Shaping a nanobody to a helical face of Csm2

A protein surface that mixes oily side chains with charged ones poses a double problem: a binder must cover the nonpolar groups without leaving the charges stripped of water and unpaired. The helical site considered here, on the CRISPR system Cms protein Csm2 from Pseudomonadota, set methionine, alanine and tyrosine among arginine, lysine and glutamate.

The target sequence was: MANHIPGRGTSAPRPNSSNPGYRSSDERARRDDEPNIDTSRIRFGDQIAPTLYSDVAEAAARSIADTSMRDANKATQLRRFYDELVMLQGKVGNSEDRFHAQAPYIQMLKAKVAYAMGRKKVDANFDRLLRHIVDQATDHRSLAQAKLFMEAFMAFYKVHRPQD

The starting nanobody was: EVQLVESGGGLVQPGGSLTLSCAASGSTSSIVHTAWYRQAPGKKRELVAGIYDNGVHFYMDSVKGRFTISRDNAKNSVYLQMNSLRAEDTAVYYCAATTREMTRSEEDFQYWGQGTLVTVSS

Predicted starting complex, target first:
Amino acid sequence: MANHIPGRGTSAPRPNSSNPGYRSSDERARRDDEPNIDTSRIRFGDQIAPTLYSDVAEAAARSIADTSMRDANKATQLRRFYDELVMLQGKVGNSEDRFHAQAPYIQMLKAKVAYAMGRKKVDANFDRLLRHIVDQATDHRSLAQAKLFMEAFMAFYKVHRPQD
Amino acid sequence: EVQLVESGGGLVQPGGSLTLSCAASGSTSSIVHTAWYRQAPGKKRELVAGIYDNGVHFYMDSVKGRFTISRDNAKNSVYLQMNSLRAEDTAVYYCAATTREMTRSEEDFQYWGQGTLVTVSS
Repeated sequence: MANHIPGRGTSAPRPNSSNPGYRSSDERARRDDEPNIDTSRIRFGDQIAPTLYSDVAEAAARSIADTSMRDANKATQLRRFYDELVMLQGKVGNSEDRFHAQAPYIQMLKAKVAYAMGRKKVDANFDRLLRHIVDQATDHRSLAQAKLFMEAFMAFYKVHRPQD
Repeated sequence: EVQLVESGGGLVQPGGSLTLSCAASGSTSSIVHTAWYRQAPGKKRELVAGIYDNGVHFYMDSVKGRFTISRDNAKNSVYLQMNSLRAEDTAVYYCAATTREMTRSEEDFQYWGQGTLVTVSS
């Protein structure tokens, strides 16, 4: 046992870390590590809520803007994911065959957001949001809905997180 | 400039295993993302798996559970362990790398190796 902290542990632990202040240590209180965004109202498909591109998108934007990680979720960083989705949707258009051809790169957005989160460019809430959006984009129509949702999200995001 | 060299291809029976290697040389510190593609005879080249410089990785559904991608930073190498091989895995396998974080198609991969042939045949 015990005594193990290798090096020195000194008192000074490893970096990383930590704390946005005093969020307690970790009772998992690392907001960055435990998403709390509610994605349940974000649904694509044959029947979408009339407020999907308004109240629902704005609620998501507020949730993502409310991060304890000041260097995370910058609008320029999130716009990269929106721009990727726009390009992918443009390649697919109204063709289900093209949707299937692009499906690997649509799904790769989940790996890209995990990569951005590992580099602390986005937080766990944005990771959950983007994964949910990608999981809901199951055909060319819902991909177009995903693109429109992110467009509305980005518009509201500028209101809730002033320009970085 | 980056050079990529694949190795490890060969002839194997169905159910067998192979490990492919992709060794990178040159200005490799700028590479953020490395992927394996494959091209079967008469088909378009397709993405198989990829890995980022921090270890985040992904697999296409056709190989998930059978293939494992990994990297060794000290050797500037990326590996593809292929298990439970099937006849439809027969292809030339290419390593591709990019300095770009966002990739939307194979055109976003700036560096390509020459390929290594994997043949799965009874």

All structures were computed, and each outcome came from comparing predicted interfaces, not from measurement. Numbering ran sequentially along each chain, following no antibody scheme.

The first mutant had methionine in place of Arg104, a residue of the binder's CDR3 loop that lay against target Glu84 and Met87. Once methionine was introduced, the predicted interaction weakened. The mutant could not be placed reliably on the target, so contacts offered no explanation.

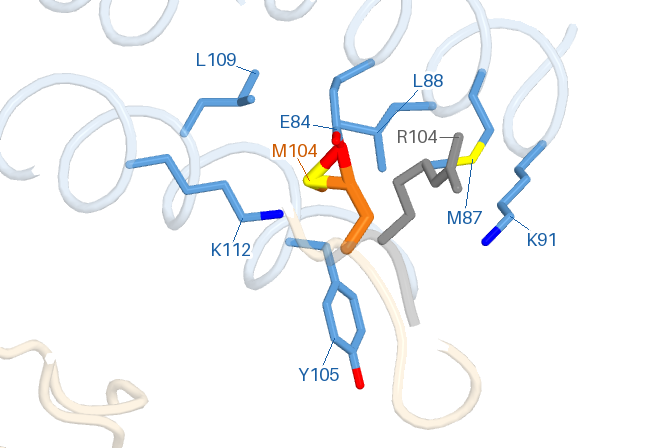
Methionine in place of Arg104 near target Glu84 and Met87, with the old side chain gray, the new one orange and target residues blue. Throughout, dashed lines are the polar contacts of just the one model drawn; the text goes by what most predictions agree on, which may be fewer bonds.

The next carried methionine in place of Val56, which rested in CDR2 against target Ala111 and Ala114. Its modelled affinity was lower than that of the running best, still the starting design. No dependable pose emerged, but the longer side chain may have lacked room against the helix.

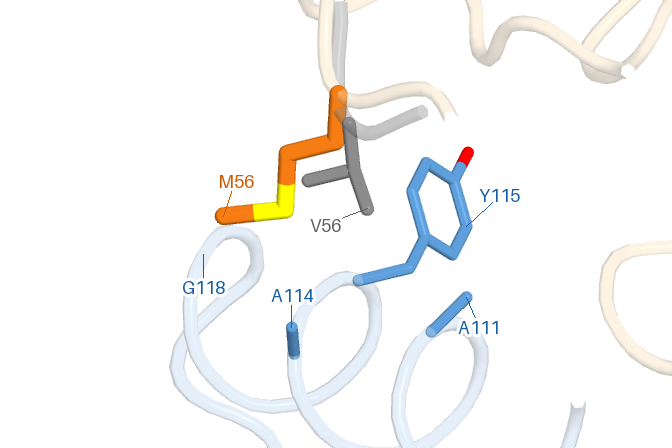
Methionine in place of Val56, with target Ala111, Ala114 and Tyr115.

Alanine was tried in place of CDR3 Glu101, which formed salt bridges with target Arg80 and Arg119 and touched Tyr115. The computed verdict was an impaired binder. Its geometry was uncertain, but losing the carboxylate that paired with the arginines was a likely cause.

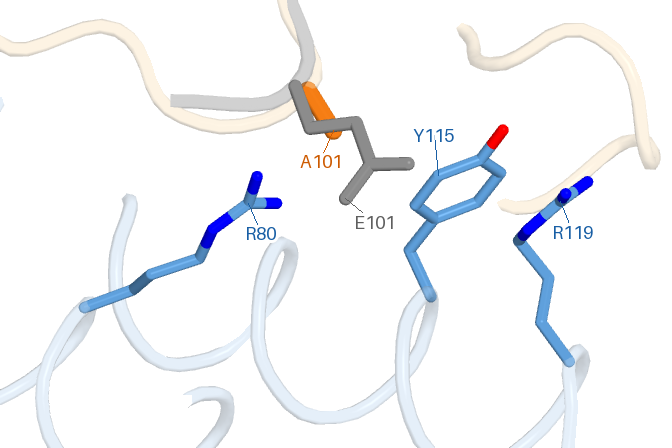
Alanine in place of Glu101, with target Arg80, Tyr115 and Arg119.

Another mutant had methionine in place of CDR2 Asn54, which leaned on target Tyr115. This mutation was predicted to be detrimental to binding. The complex was too poorly defined to show why.

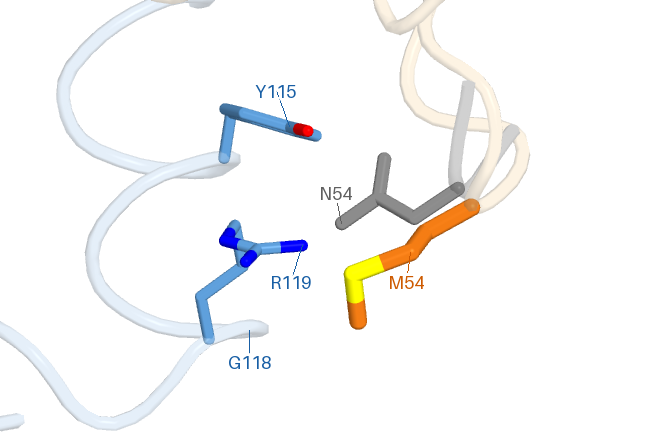
Methionine in place of Asn54, with target Tyr115, Gly118 and Arg119.

Tyrosine in place of binder Arg104 came together with glycine in place of Ser105. The arginine had contacted target Glu84 and Met87, while the serine only grazed Lys91 and Tyr105. The pair was expected to bind less strongly. Without a trustworthy pose or separate mutants, neither the bulky ring nor the more flexible backbone could be blamed.

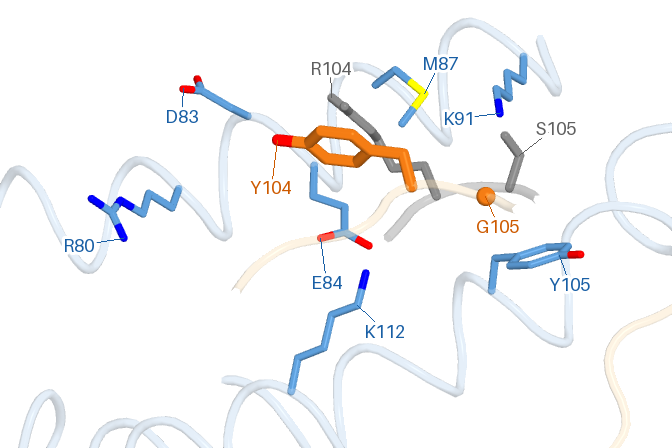
Tyrosine in place of Arg104 and glycine in place of Ser105, with target Glu84, Met87, Lys91 and Tyr105.

Serine in place of Arg104 again altered the binder's contact with target Glu84 and Met87. With serine present, the predicted interaction strengthened, and this mutant became the running best. Ser104 lay against target Glu84 and Leu88 and made a backbone hydrogen bond to Lys91. A small polar residue perhaps let the loop settle closer than arginine, methionine or tyrosine allowed.

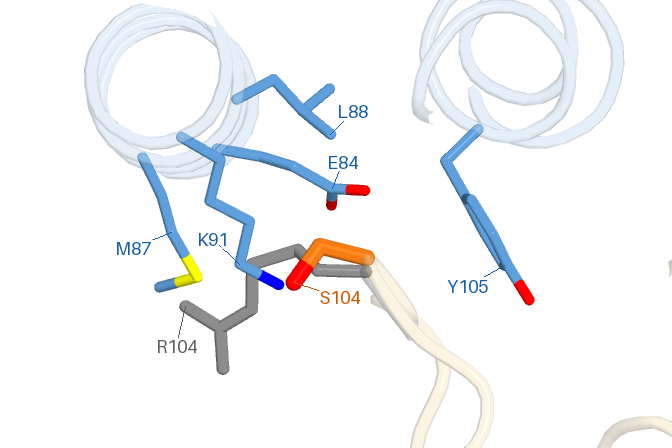
Serine in place of Arg104, with target Glu84, Leu88 and Lys91.

On that background, CDR2 received alanine in place of Tyr52 and phenylalanine in place of Asn54. The tyrosine had covered target Ala111, Lys112 and Tyr115, and the asparagine had also met Tyr115. Modelled affinity was far lower than that of the running best. No reliable pose resulted; losing a broad aromatic contact was a plausible cost, although either mutation could have been responsible.

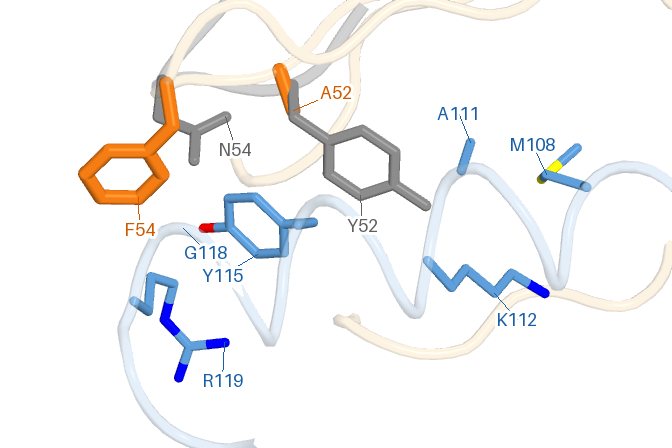
Alanine in place of Tyr52 and phenylalanine in place of Asn54, overlaid on the earlier design's pose, with target Ala111, Lys112 and Tyr115.

Tyrosines were then placed at both binder Asp53 and Thr103. The aspartate had hydrogen-bonded to target Tyr115, and the threonine had made a backbone hydrogen bond to Lys112. The computed verdict was a severely impaired binder. Its placement was unresolved, so crowding by either new ring remained a conjecture.

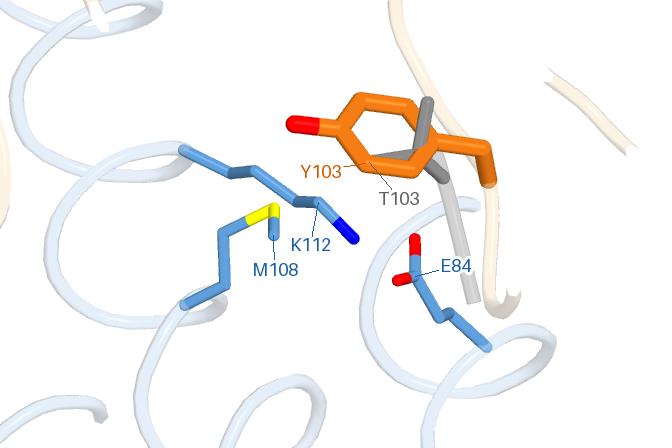
Tyrosine in place of Thr103, overlaid on the earlier design's pose, with target Glu84, Met108 and Lys112.

The next mutant combined alanine in place of Val56, which by then touched target Ala114 and Tyr115, with proline in place of Thr103, the backbone partner of target Lys112. Together they were predicted to benefit binding, and both were carried forward. Ala56 met target Ala111, Ala114 and Tyr115, while Pro103 kept the backbone bond and reached Met108. Elsewhere, binder Leu47 gained contact with target Tyr105, and binder Phe58 and Lys64 with target Gln107, though some packing on target Glu84 and Tyr115 was lost. Alanine may have eased the approach to the helix, or proline stiffened CDR3, but their shares could not be separated.

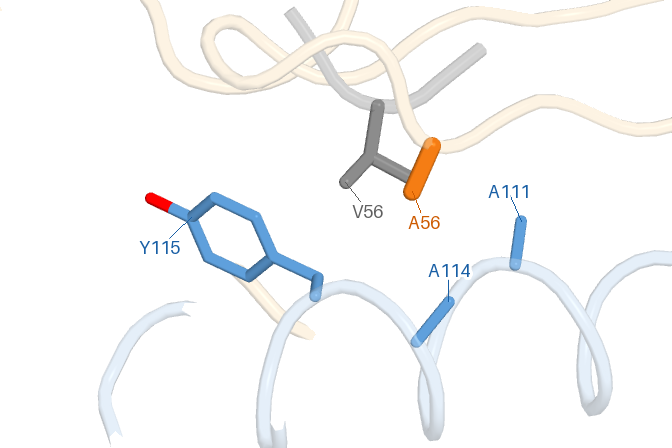
Alanine in place of Val56, with target Ala111, Ala114 and Tyr115.

Tryptophan followed in place of binder Ala56, which sat against target Ala111, Ala114 and Tyr115. This mutant was expected to bind far less strongly. It had no well-defined pose, but the result, like that for methionine, suggested little space here.

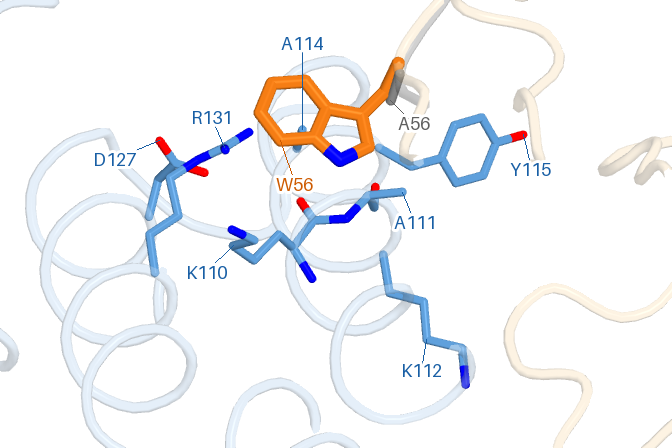
Tryptophan in place of Ala56, overlaid on the earlier design's pose, with target Ala111, Ala114 and Tyr115.

In CDR1, phenylalanine went in place of His33, which only brushed target Met108. Once it was introduced, the modelled interaction strengthened, giving a new running best. Phe33 packed against that methionine, while binder Pro103 lost contact with it and binder Glu106 lost a backbone hydrogen bond to target Tyr105. A nonpolar ring probably suited the methionine better than the polar imidazole had.

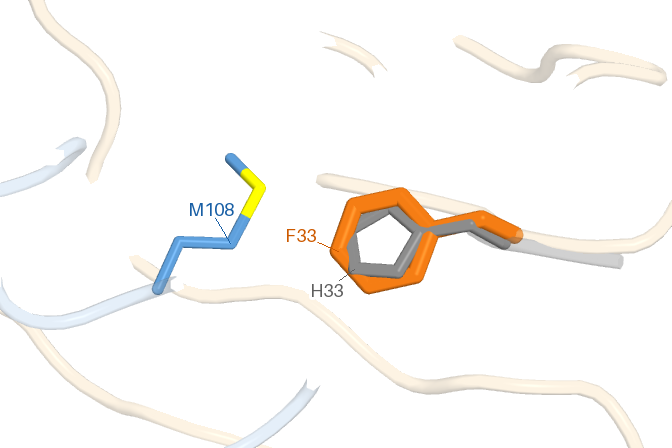
Phenylalanine in place of His33, with target Met108.

Leucine was tried in place of binder Pro103, which held the backbone hydrogen bond to target Lys112. Predicted affinity fell far below that of the running best. Leu103 touched target Met108 and made its backbone bond to Glu84 instead, while binder Asp53 and Ser104 gained contacts. These gains apparently did not offset the lost Lys112 bond or a change in loop shape.

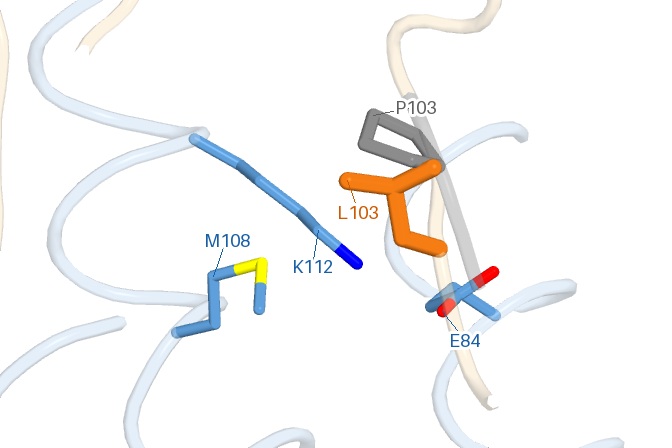
Leucine in place of Pro103, with target Glu84, Met108 and Lys112.

Tryptophan in place of binder Phe33 was paired with aspartate in place of Ser104. The phenylalanine had rested on target Met108; the serine had touched Met87 and hydrogen-bonded to Glu84, besides its backbone bond to Lys91. The computed verdict was a greatly impaired binder. Trp33 reached target Met108 and Ala111, and Asp104 kept the backbone bond but set its negative charge beside target Glu84. Repulsion was a likely cost, although the larger ring may also have contributed.

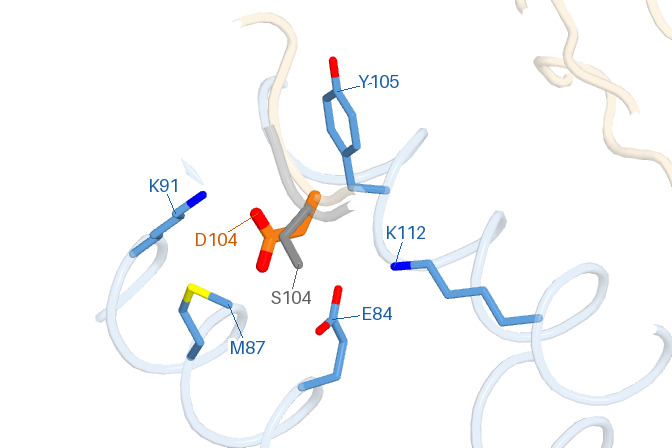
Aspartate in place of Ser104, with target Glu84, Met87 and Lys91.

Another mutant had valine in place of CDR2 Phe58, which spanned target Gln107, Met108 and Ala111. The mutation was predicted to be highly detrimental. Valine touched the same residues, so the contacts alone did not explain this; it may have covered them less fully than the ring.

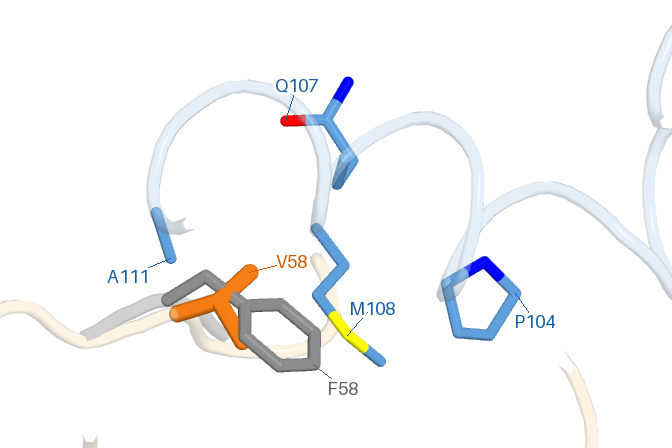
Valine in place of Phe58, with target Gln107, Met108 and Ala111.

Valine in place of binder Ser104 was combined with methionine in place of Ser105. The former serine had bonded to target Glu84 and Lys91, and the latter had skimmed Lys91 and Tyr105. This mutant was expected to bind much less strongly. Val104 touched target Glu84 and Met87 and kept the backbone bond to Lys91, while binder Met105 remained peripheral and Glu106 regained its bond to target Tyr105. Losing the hydrogen bond to Glu84 may have mattered, but neither mutation was tested alone.

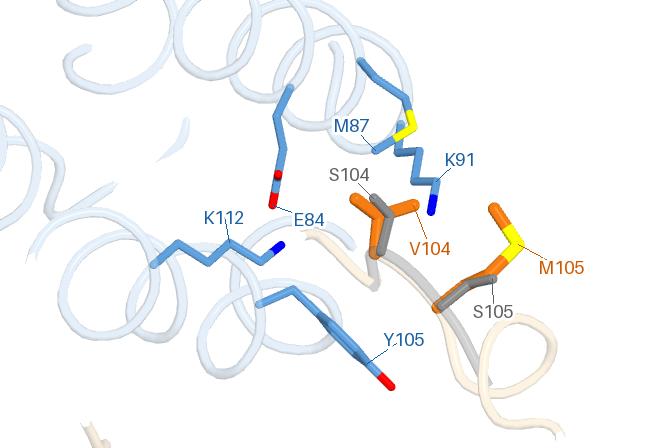
Valine in place of Ser104 and methionine in place of Ser105, with target Glu84, Met87, Lys91 and Tyr105.

Phenylalanine in place of binder Tyr52 removed the hydroxyl from the ring lying over target Ala111, Lys112 and Tyr115. With this change, the predicted interaction weakened. The same neighbours remained, leaving the hydroxyl's contribution unexplained.

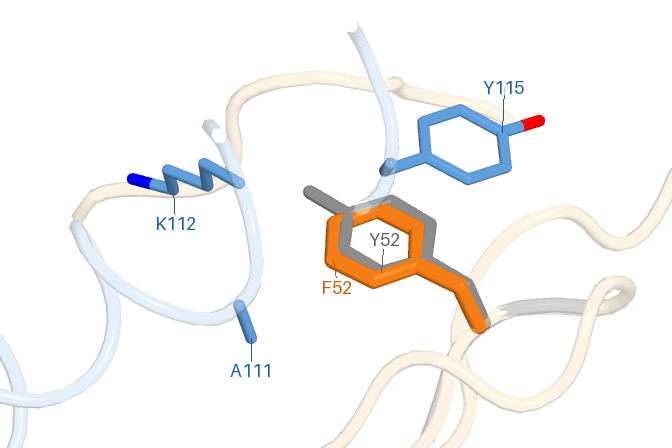
Phenylalanine in place of Tyr52, with target Ala111, Lys112 and Tyr115.

The best design of the series carried Phe33, Ala56, Pro103 and Ser104. It was predicted to bind far better than the start, through a confidently modelled interface.

Its sequence was: EVQLVESGGGLVQPGGSLTLSCAASGSTSSIVFTAWYRQAPGKKRELVAGIYDNGAHFYMDSVKGRFTISRDNAKNSVYLQMNSLRAEDTAVYYCAATTREMPSSEEDFQYWGQGTLVTVSS

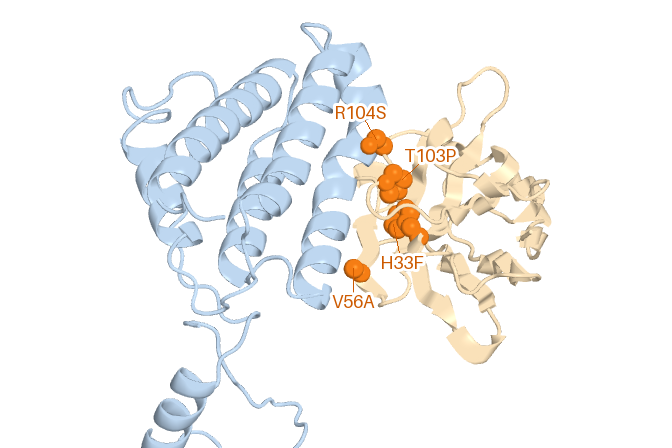
The whole final complex, with the target pale blue, the binder pale orange and side chains that differ from the start as orange spheres.

Overall, the predictions favored aromatic cover for the target helix from Gln107 to Tyr115, supplied by phenylalanine at binder positions 33 and 58 and tyrosine at 52, with a small residue at 56. Binder Asp53 and Asn54 met target Tyr115, and framework Tyr37, Leu47 and Met60 lay along target Pro104 and Tyr105. In CDR3, the predictions favored glutamate at 101 for target Arg80 and Arg119, proline over leucine at 103 with the backbone bond to Lys112 intact, and a small, neutral hydrogen-bonding residue at 104 beside Glu84. They disfavored bulk at 56, 103 and 104, methionine at 54 and trimming of the aromatic residues at 52 and 58, and, on the less certain evidence of paired mutations, aspartate or valine at 104.